Editing a minibinder against a bacterial sorbitol dehydrogenase

The binder covers a largely helical surface of its target, membrane-bound FAD-containing D-sorbitol dehydrogenase from bacteria. Nonpolar and aromatic side chains make up much of this surface, bordered by exposed backbone and an acidic side chain. The binder, a 67-residue minibinder, lays a helix and neighboring strands against it. All structures and binding effects described here are computed, and none has been measured.

Target sequence: MQGRTDRFLSLSAVLTGFTRAELLCAGVVDEYLRTLDAILPAGLVDELLAACEQLPQGVDLESAFTAQILDDPRMGPVARNLVLLWYCGTWTALPDAWRAAYGASPLDTNHVVSAVAYQAGLQWVAAGAHPAGAQQQGFGAWAMAPERSDP

Starting binder: GKVTVELERRSFQLPVIADVFKDYLEELKKQGKVISFSVEKTDEKVIITYTLSNGQVITLRLKRVDN

A model of the two together, with the target as the first chain:
Amino acid sequence: MQGRTDRFLSLSAVLTGFTRAELLCAGVVDEYLRTLDAILPAGLVDELLAACEQLPQGVDLESAFTAQILDDPRMGPVARNLVLLWYCGTWTALPDAWRAAYGASPLDTNHVVSAVAYQAGLQWVAAGAHPAGAQQQGFGAWAMAPERSDP
Amino acid sequence: GKVTVELERRSFQLPVIADVFKDYLEELKKQGKVISFSVEKTDEKVIITYTLSNGQVITLRLKRVDN
């Protein structure tokens, strides 16, 4: 199975250190793919997936991932944003120099992607904690406040 | 209660996660959503501690998995 979702889970596992199964169980994979497609220039997500899949496996993976993805001026900032997206359900605007060089939509703003994404954030798993207002209904109340209600 | 979780990460993931969280938490502090935070990193571990505006303290403990 080489569907786009499976490819995204593989990339995300390398970036976050969580397993593909743990990421799938967070329940936000499809939402994140839609979010990336809406914010990033057309084709960039697929190029990132392909770049990850071309990396050597085994002992060379870490150095190749760093050199070819994290240190790349176009893919690196996106990959770092994916870490925050998974850990916090949050998108941060890409750097001004990036936007000038490669283009980004008006949707490239600092925002919590959704209440579900925030509640599914890996930060809570990593800390052994629950979100503030941690019941799902509790977060809904936060999300209905003005757009500054980032928990 | 107190729950302490240590997650094992590869060496290249530690600095990325630390840097991403540092920038994020600085921005949240500017917005008043985080009262304070610290990021401690060494070759072996990253500890990220932050206090949300509601008083909740979050501690991420990430340690190197490869020897």

Each step makes one edit to the running best, which at first is the starting binder, and compares the result with it.

The first step puts aspartate in place of Gln31 in the binder's helix, and computed binding stays about the same. Neither side chain makes steady contact with the target, which probably explains why the added charge matters so little. The edit is not kept.

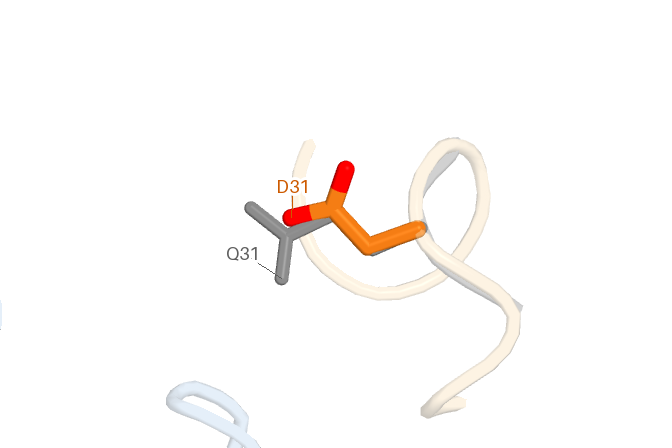
Aspartate in place of binder Gln31, overlaid, with the old side chain gray and the new one orange; target residues, blue in the close-ups, are too distant to appear. Throughout, dashed lines are the polar contacts of just the one model drawn; only those that persist from model to model count as bonds in the text.

With aspartate in place of Arg9, on the binder's first strand, computed binding goes down. The arginine hydrogen-bonds to the target's Tyr87 and to the backbone of Thr16 and Gly17, and it lies against Gly17 and Phe18. Aspartate holds none of these contacts, and the binder shifts. A short, negative side chain seems unable to replace a long hydrogen-bond donor here.

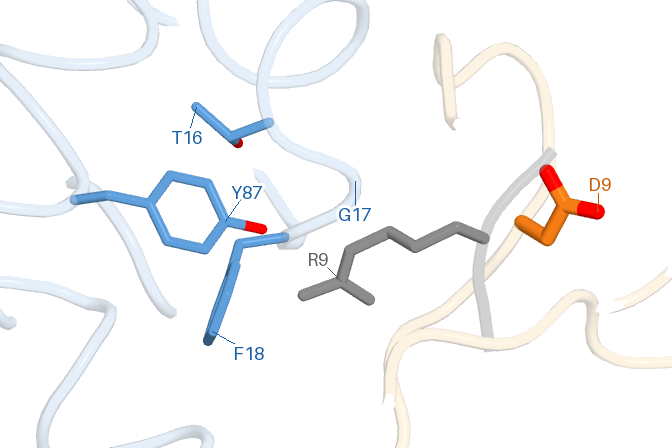
Aspartate in place of binder Arg9, with target Thr16, Gly17, Phe18 and Tyr87.

Glutamate in place of Phe12, near the start of the binder's helix, is predicted to destabilize the complex. The ring rests on the target's Val14, Glu62 and Phe65, whereas glutamate touches Leu61 and Glu62. Trading nonpolar packing for an acid beside another acid is the likely cost. The binder also moves, and its Arg9 gives up its hydrogen bonds to Thr16, Gly17 and Tyr87 while forming a salt bridge with target Glu22.

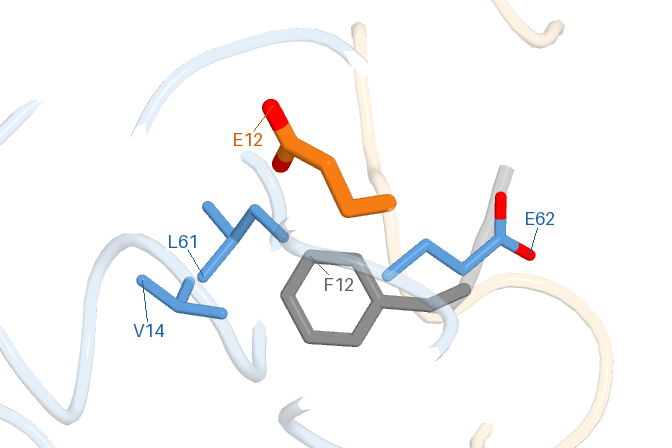
Glutamate in place of binder Phe12, overlaid, with target Val14, Leu61 and Glu62.

Next comes glutamate in place of Ile17 in the binder's helix, and the predicted effect is strongly negative. Isoleucine sits against the target's Tyr87. The variant has no reliably modelled position on the target, so its contacts cannot be read. Burying a charge in nonpolar surroundings is generally costly, and that may be the trouble here.

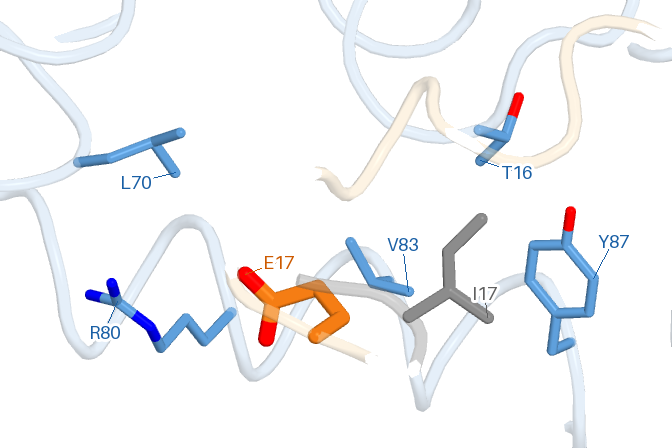
Glutamate in place of binder Ile17, laid onto the earlier pose, with target Thr16, Leu70, Arg80, Val83 and Tyr87.

Leucine in place of Val20, a turn further along the helix, is heavily disfavored by the calculation. Both side chains meet the target's Arg80, Val83 and Leu84, though binder Val16 loses touch with target Leu70. These contacts hardly account for so large a drop. One possibility is that valine already fills the space.

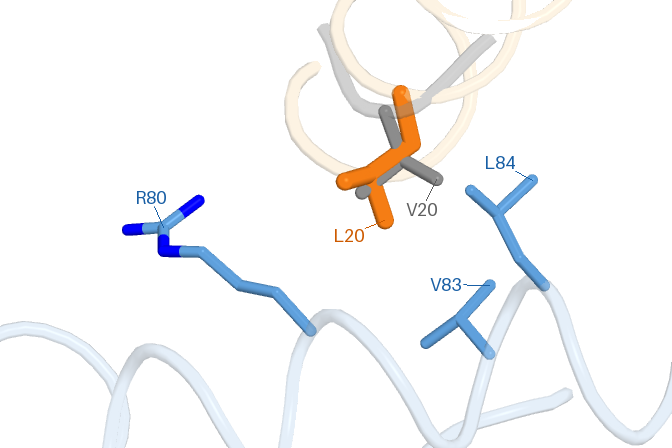
Leucine in place of binder Val20, with target Arg80, Val83 and Leu84.

With isoleucine in place of Val20, computed binding falls. Isoleucine keeps valine's branching near the backbone and touches the same target residues, but the binder shifts. Its Tyr24 gains a hydrogen bond to target Thr90, while its Arg9 loses those to Thr16, Gly17 and Tyr87. As with leucine, one extra carbon may be more than the site accommodates.

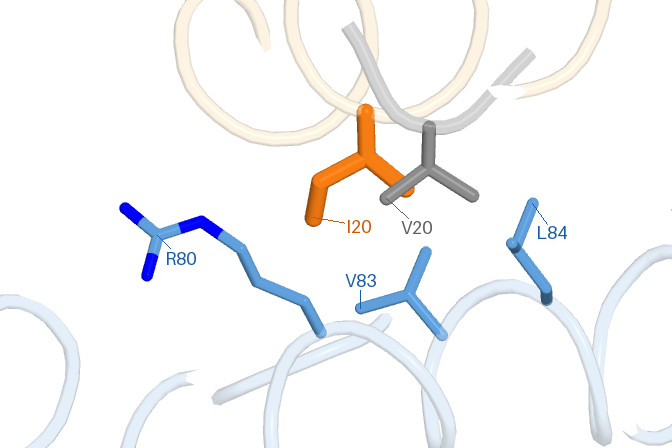
Isoleucine in place of binder Val20, with target Arg80, Val83 and Leu84.

Asparagine in place of Gln13, early in the binder's helix, is predicted to stabilize the complex. Glutamine hydrogen-bonds to the backbone of target Val14, and asparagine reaches the backbone of both Val14 and Leu15. The shorter side chain plausibly places the same amide group better, with less flexibility to lose on binding. Binder Phe12 now contacts target Leu70 as Val16 leaves it, and binder Val5 meets target Gly128. This design becomes the running best, and Asn13 is carried forward.

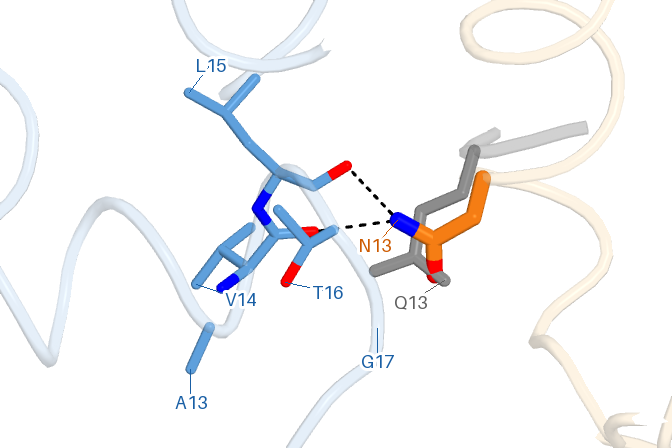
Asparagine in place of binder Gln13, with the target's stretch from Ala13 to Gly17.

The following step puts tryptophan in place of Arg10, in the loop before the binder's helix, and computed binding drops sharply. Arginine lies along the target's Glu62 and forms a salt bridge with it, while tryptophan finds no lasting partner. The binder's neighboring Arg9 also loses its bonds to the target backbone, and its Phe12 leaves Leu70. The charge pair may help hold this whole end of the binder in position.

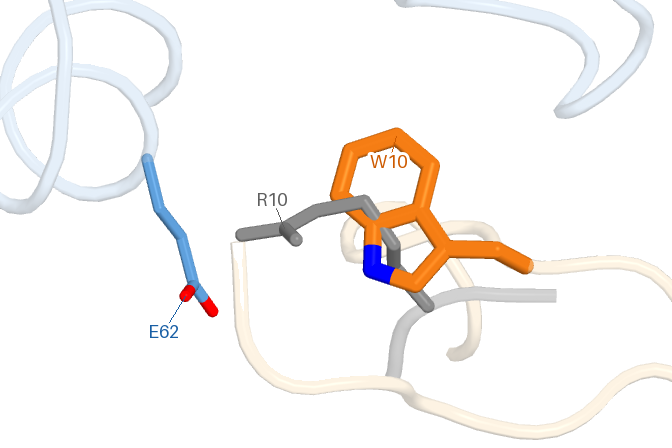
Tryptophan in place of binder Arg10, with target Glu62.

For tyrosine in place of Ile17, the predicted effect is negative. Tyrosine keeps the contact with target Tyr87, adds Val83 and hydrogen-bonds to the backbone of Leu15. Yet the binder is displaced: its Arg10 loses the salt bridge to Glu62, and its Arg9 loses the bond to Thr16 while pairing with Glu22. Local gains can be paid for elsewhere. Together with the glutamate result, this suggests that the position suits a nonpolar side chain of modest size.

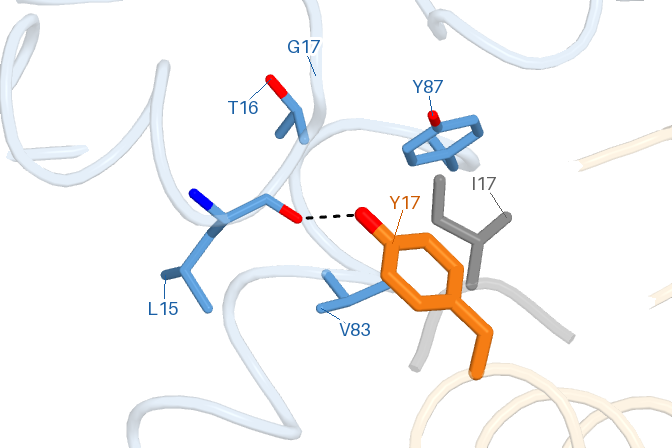
Tyrosine in place of binder Ile17, with target Leu15, Val83 and Tyr87 among the residues drawn.

Isoleucine in place of Val20, now with Asn13 present, is predicted to destabilize the complex greatly. It still touches the target's Arg80, Val83 and Leu84. Binder Tyr24 again bonds to target Thr90, but binder Arg9 lets go of the Thr16 and Gly17 backbone, and Arg10 no longer lies against Glu62. Added bulk here appears to disturb contacts some distance away.

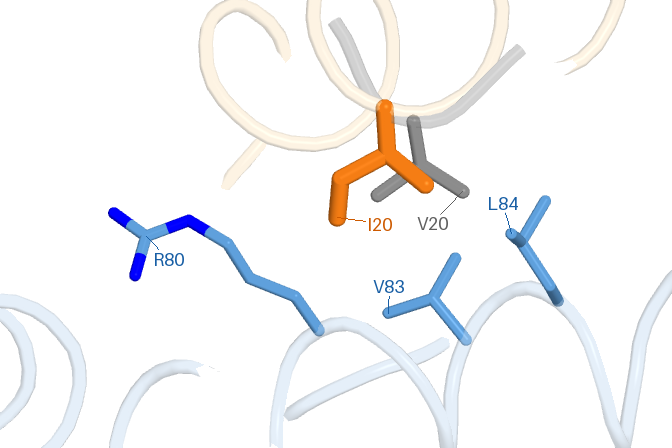
Isoleucine in place of Val20 in the Asn13 binder, with target Arg80, Val83 and Leu84.

Histidine in place of Arg9 is disfavored by the calculation. It keeps the hydrogen bond to the backbone of target Thr16 and still touches Gly17, but loses the bond to Gly17 and the contact with Phe18. Binder Arg10 also parts from target Glu62. Like aspartate, histidine seems to lack the reach and the spread of donor groups that arginine offers.

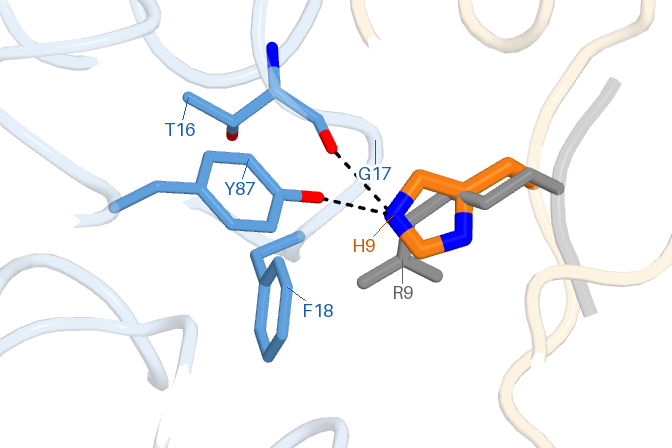
Histidine in place of binder Arg9, with target Thr16, Gly17, Phe18 and Tyr87.

Aspartate in place of Glu27, late in the binder's helix, leaves computed binding essentially unchanged. Glutamate only grazes the target's Asn110, whereas aspartate hydrogen-bonds to it. A bond at the rim of an interface competes with water and may be worth little. The running best keeps Glu27.

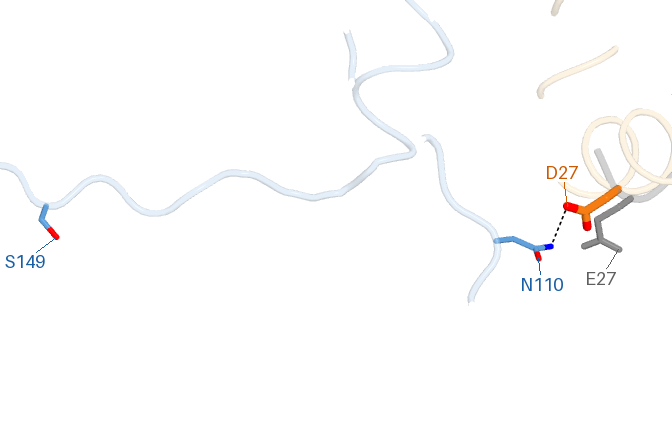
Aspartate in place of binder Glu27, with target Asn110 and Ser149.

When the binder's helix has methionine in place of Phe21, computed binding goes down. Phenylalanine contacts the target's Tyr87 and Cys88, and methionine retains only Cys88. New hydrogen bonds, from binder Tyr24 to target Thr90 and from binder Gln56 to the backbone of target Ala132, do not make up the difference. A flat, rigid ring probably fits against Tyr87 better than a flexible chain does.

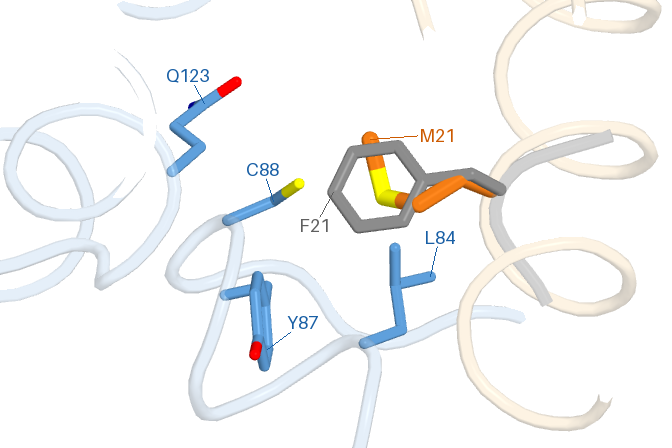
Methionine in place of binder Phe21, with target Leu84, Tyr87, Cys88 and Gln123.

Alanine in place of Arg61, on the binder's fourth strand, has a negative predicted effect. Either residue merely brushes the target's Ala126, so direct contacts do not explain the result. Elsewhere, binder Leu60 gains contacts with target Gln123 and Ala127, while Arg9 loses its bond to Thr16 and Arg10 its packing against Glu62. Any role for Arg61 may be indirect.

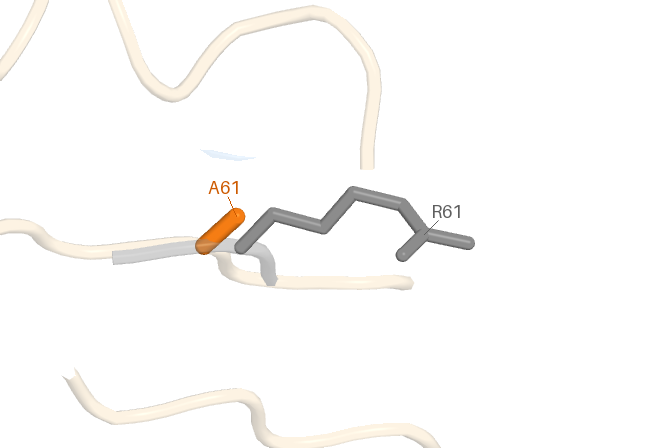
Alanine in place of binder Arg61, with no target residue near enough to draw.

Phenylalanine in place of Leu7, on the binder's first strand, is predicted to destabilize the complex. Leucine nestles against the target's Phe18 and Ala126, but the larger ring makes only glancing contact with Phe18. Binder Arg9 loses its bond to target Thr16, and Arg10 its salt bridge to Glu62. Shape seems to matter more here than added nonpolar area.

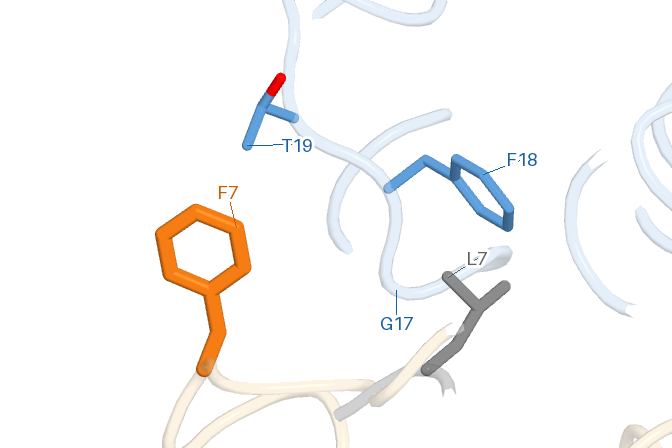
Phenylalanine in place of binder Leu7, overlaid, with target Gly17, Phe18 and Thr19.

With glutamate in place of Gln56, on the binder's fourth strand, computed binding goes up. In the running best, glutamine lies against the target's Gly133 and hydrogen-bonds to the backbone of Ala134. Glutamate only skims Ala132 and Gly133, so the contacts offer no explanation for the gain. The design becomes the running best, carrying both Asn13 and Glu56.

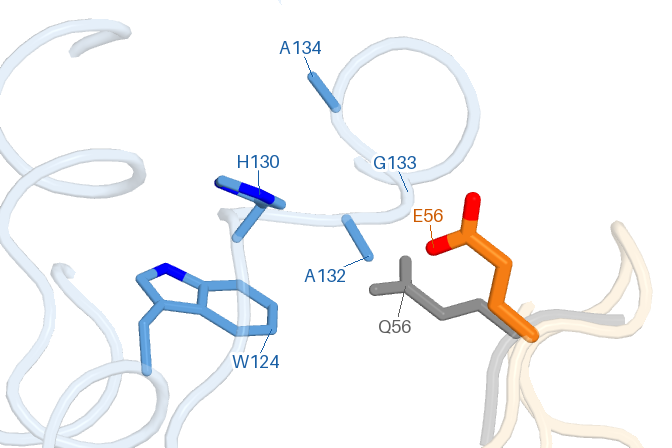
Glutamate in place of binder Gln56, with target Trp124, His130, Ala132, Gly133 and Ala134.

Leucine in place of Lys33, in the loop after the binder's helix, is neither favored nor disfavored by the calculation. Lysine touches the target's Gln137, and leucine instead reaches Phe139 and Trp142. Although a nonpolar side chain suits these aromatic partners, the exchange of contacts appears to be an even one. Lys33 stays.

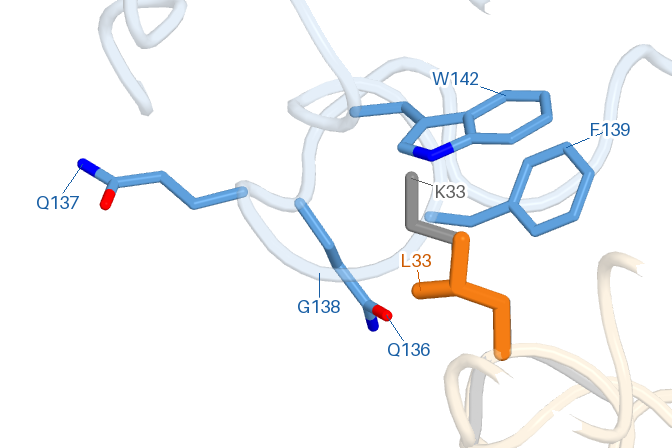
Leucine in place of binder Lys33, with target Gln137, Phe139 and Trp142 among the residues drawn.

The overall best design has asparagine in place of Gln13 and glutamate in place of Gln56. Its computed binding is far above that of the starting binder, and its interface is modelled with confidence.

Final binder: GKVTVELERRSFNLPVIADVFKDYLEELKKQGKVISFSVEKTDEKVIITYTLSNGEVITLRLKRVDN

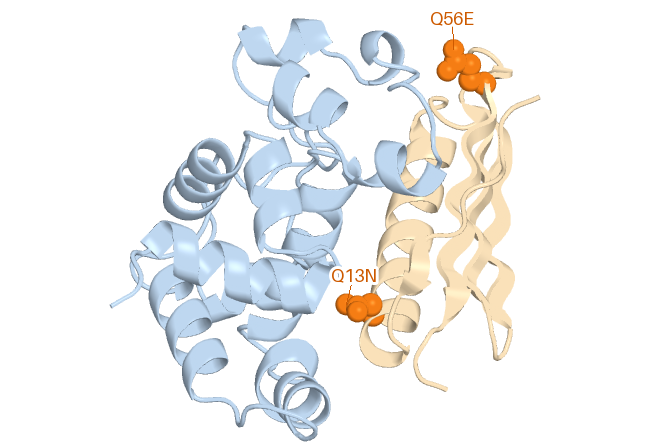
The final complex, with the target pale blue, the binder pale orange and the changed side chains, Asn13 and Glu56, as orange spheres.

For this target, the predictions favor a closely fitted nonpolar core. On the binder, that means an aromatic ring at position 12 against target Val14, Phe65 and Leu70, and another at 21 against Tyr87 and Cys88. It also means isoleucine at 17 against Tyr87, a small valine at 20 against Arg80, Val83 and Leu84, and leucine at 7 against Phe18 and Ala126. Binder Tyr24, Ile58 and Leu60 extend this packing, but no edit tests them.

Beside the core, the predictions favor polar groups with the right reach: binder Arg9 for the backbone of target Thr16 and Gly17, Arg10 for the charge of Glu62, and the short amide of Asn13 for the backbone of Val14 and Leu15. They also prefer glutamate at binder position 56 and arginine at 61, for reasons the contacts leave open, while the edits tried at 27, 31 and 33 make little difference. They disfavor acids at 9, 12 and 17, larger side chains at 7, 17 and 20, and a flexible chain at 21. New contacts that come at the expense of those made by Arg9 and Arg10 are repeatedly predicted to be a poor trade.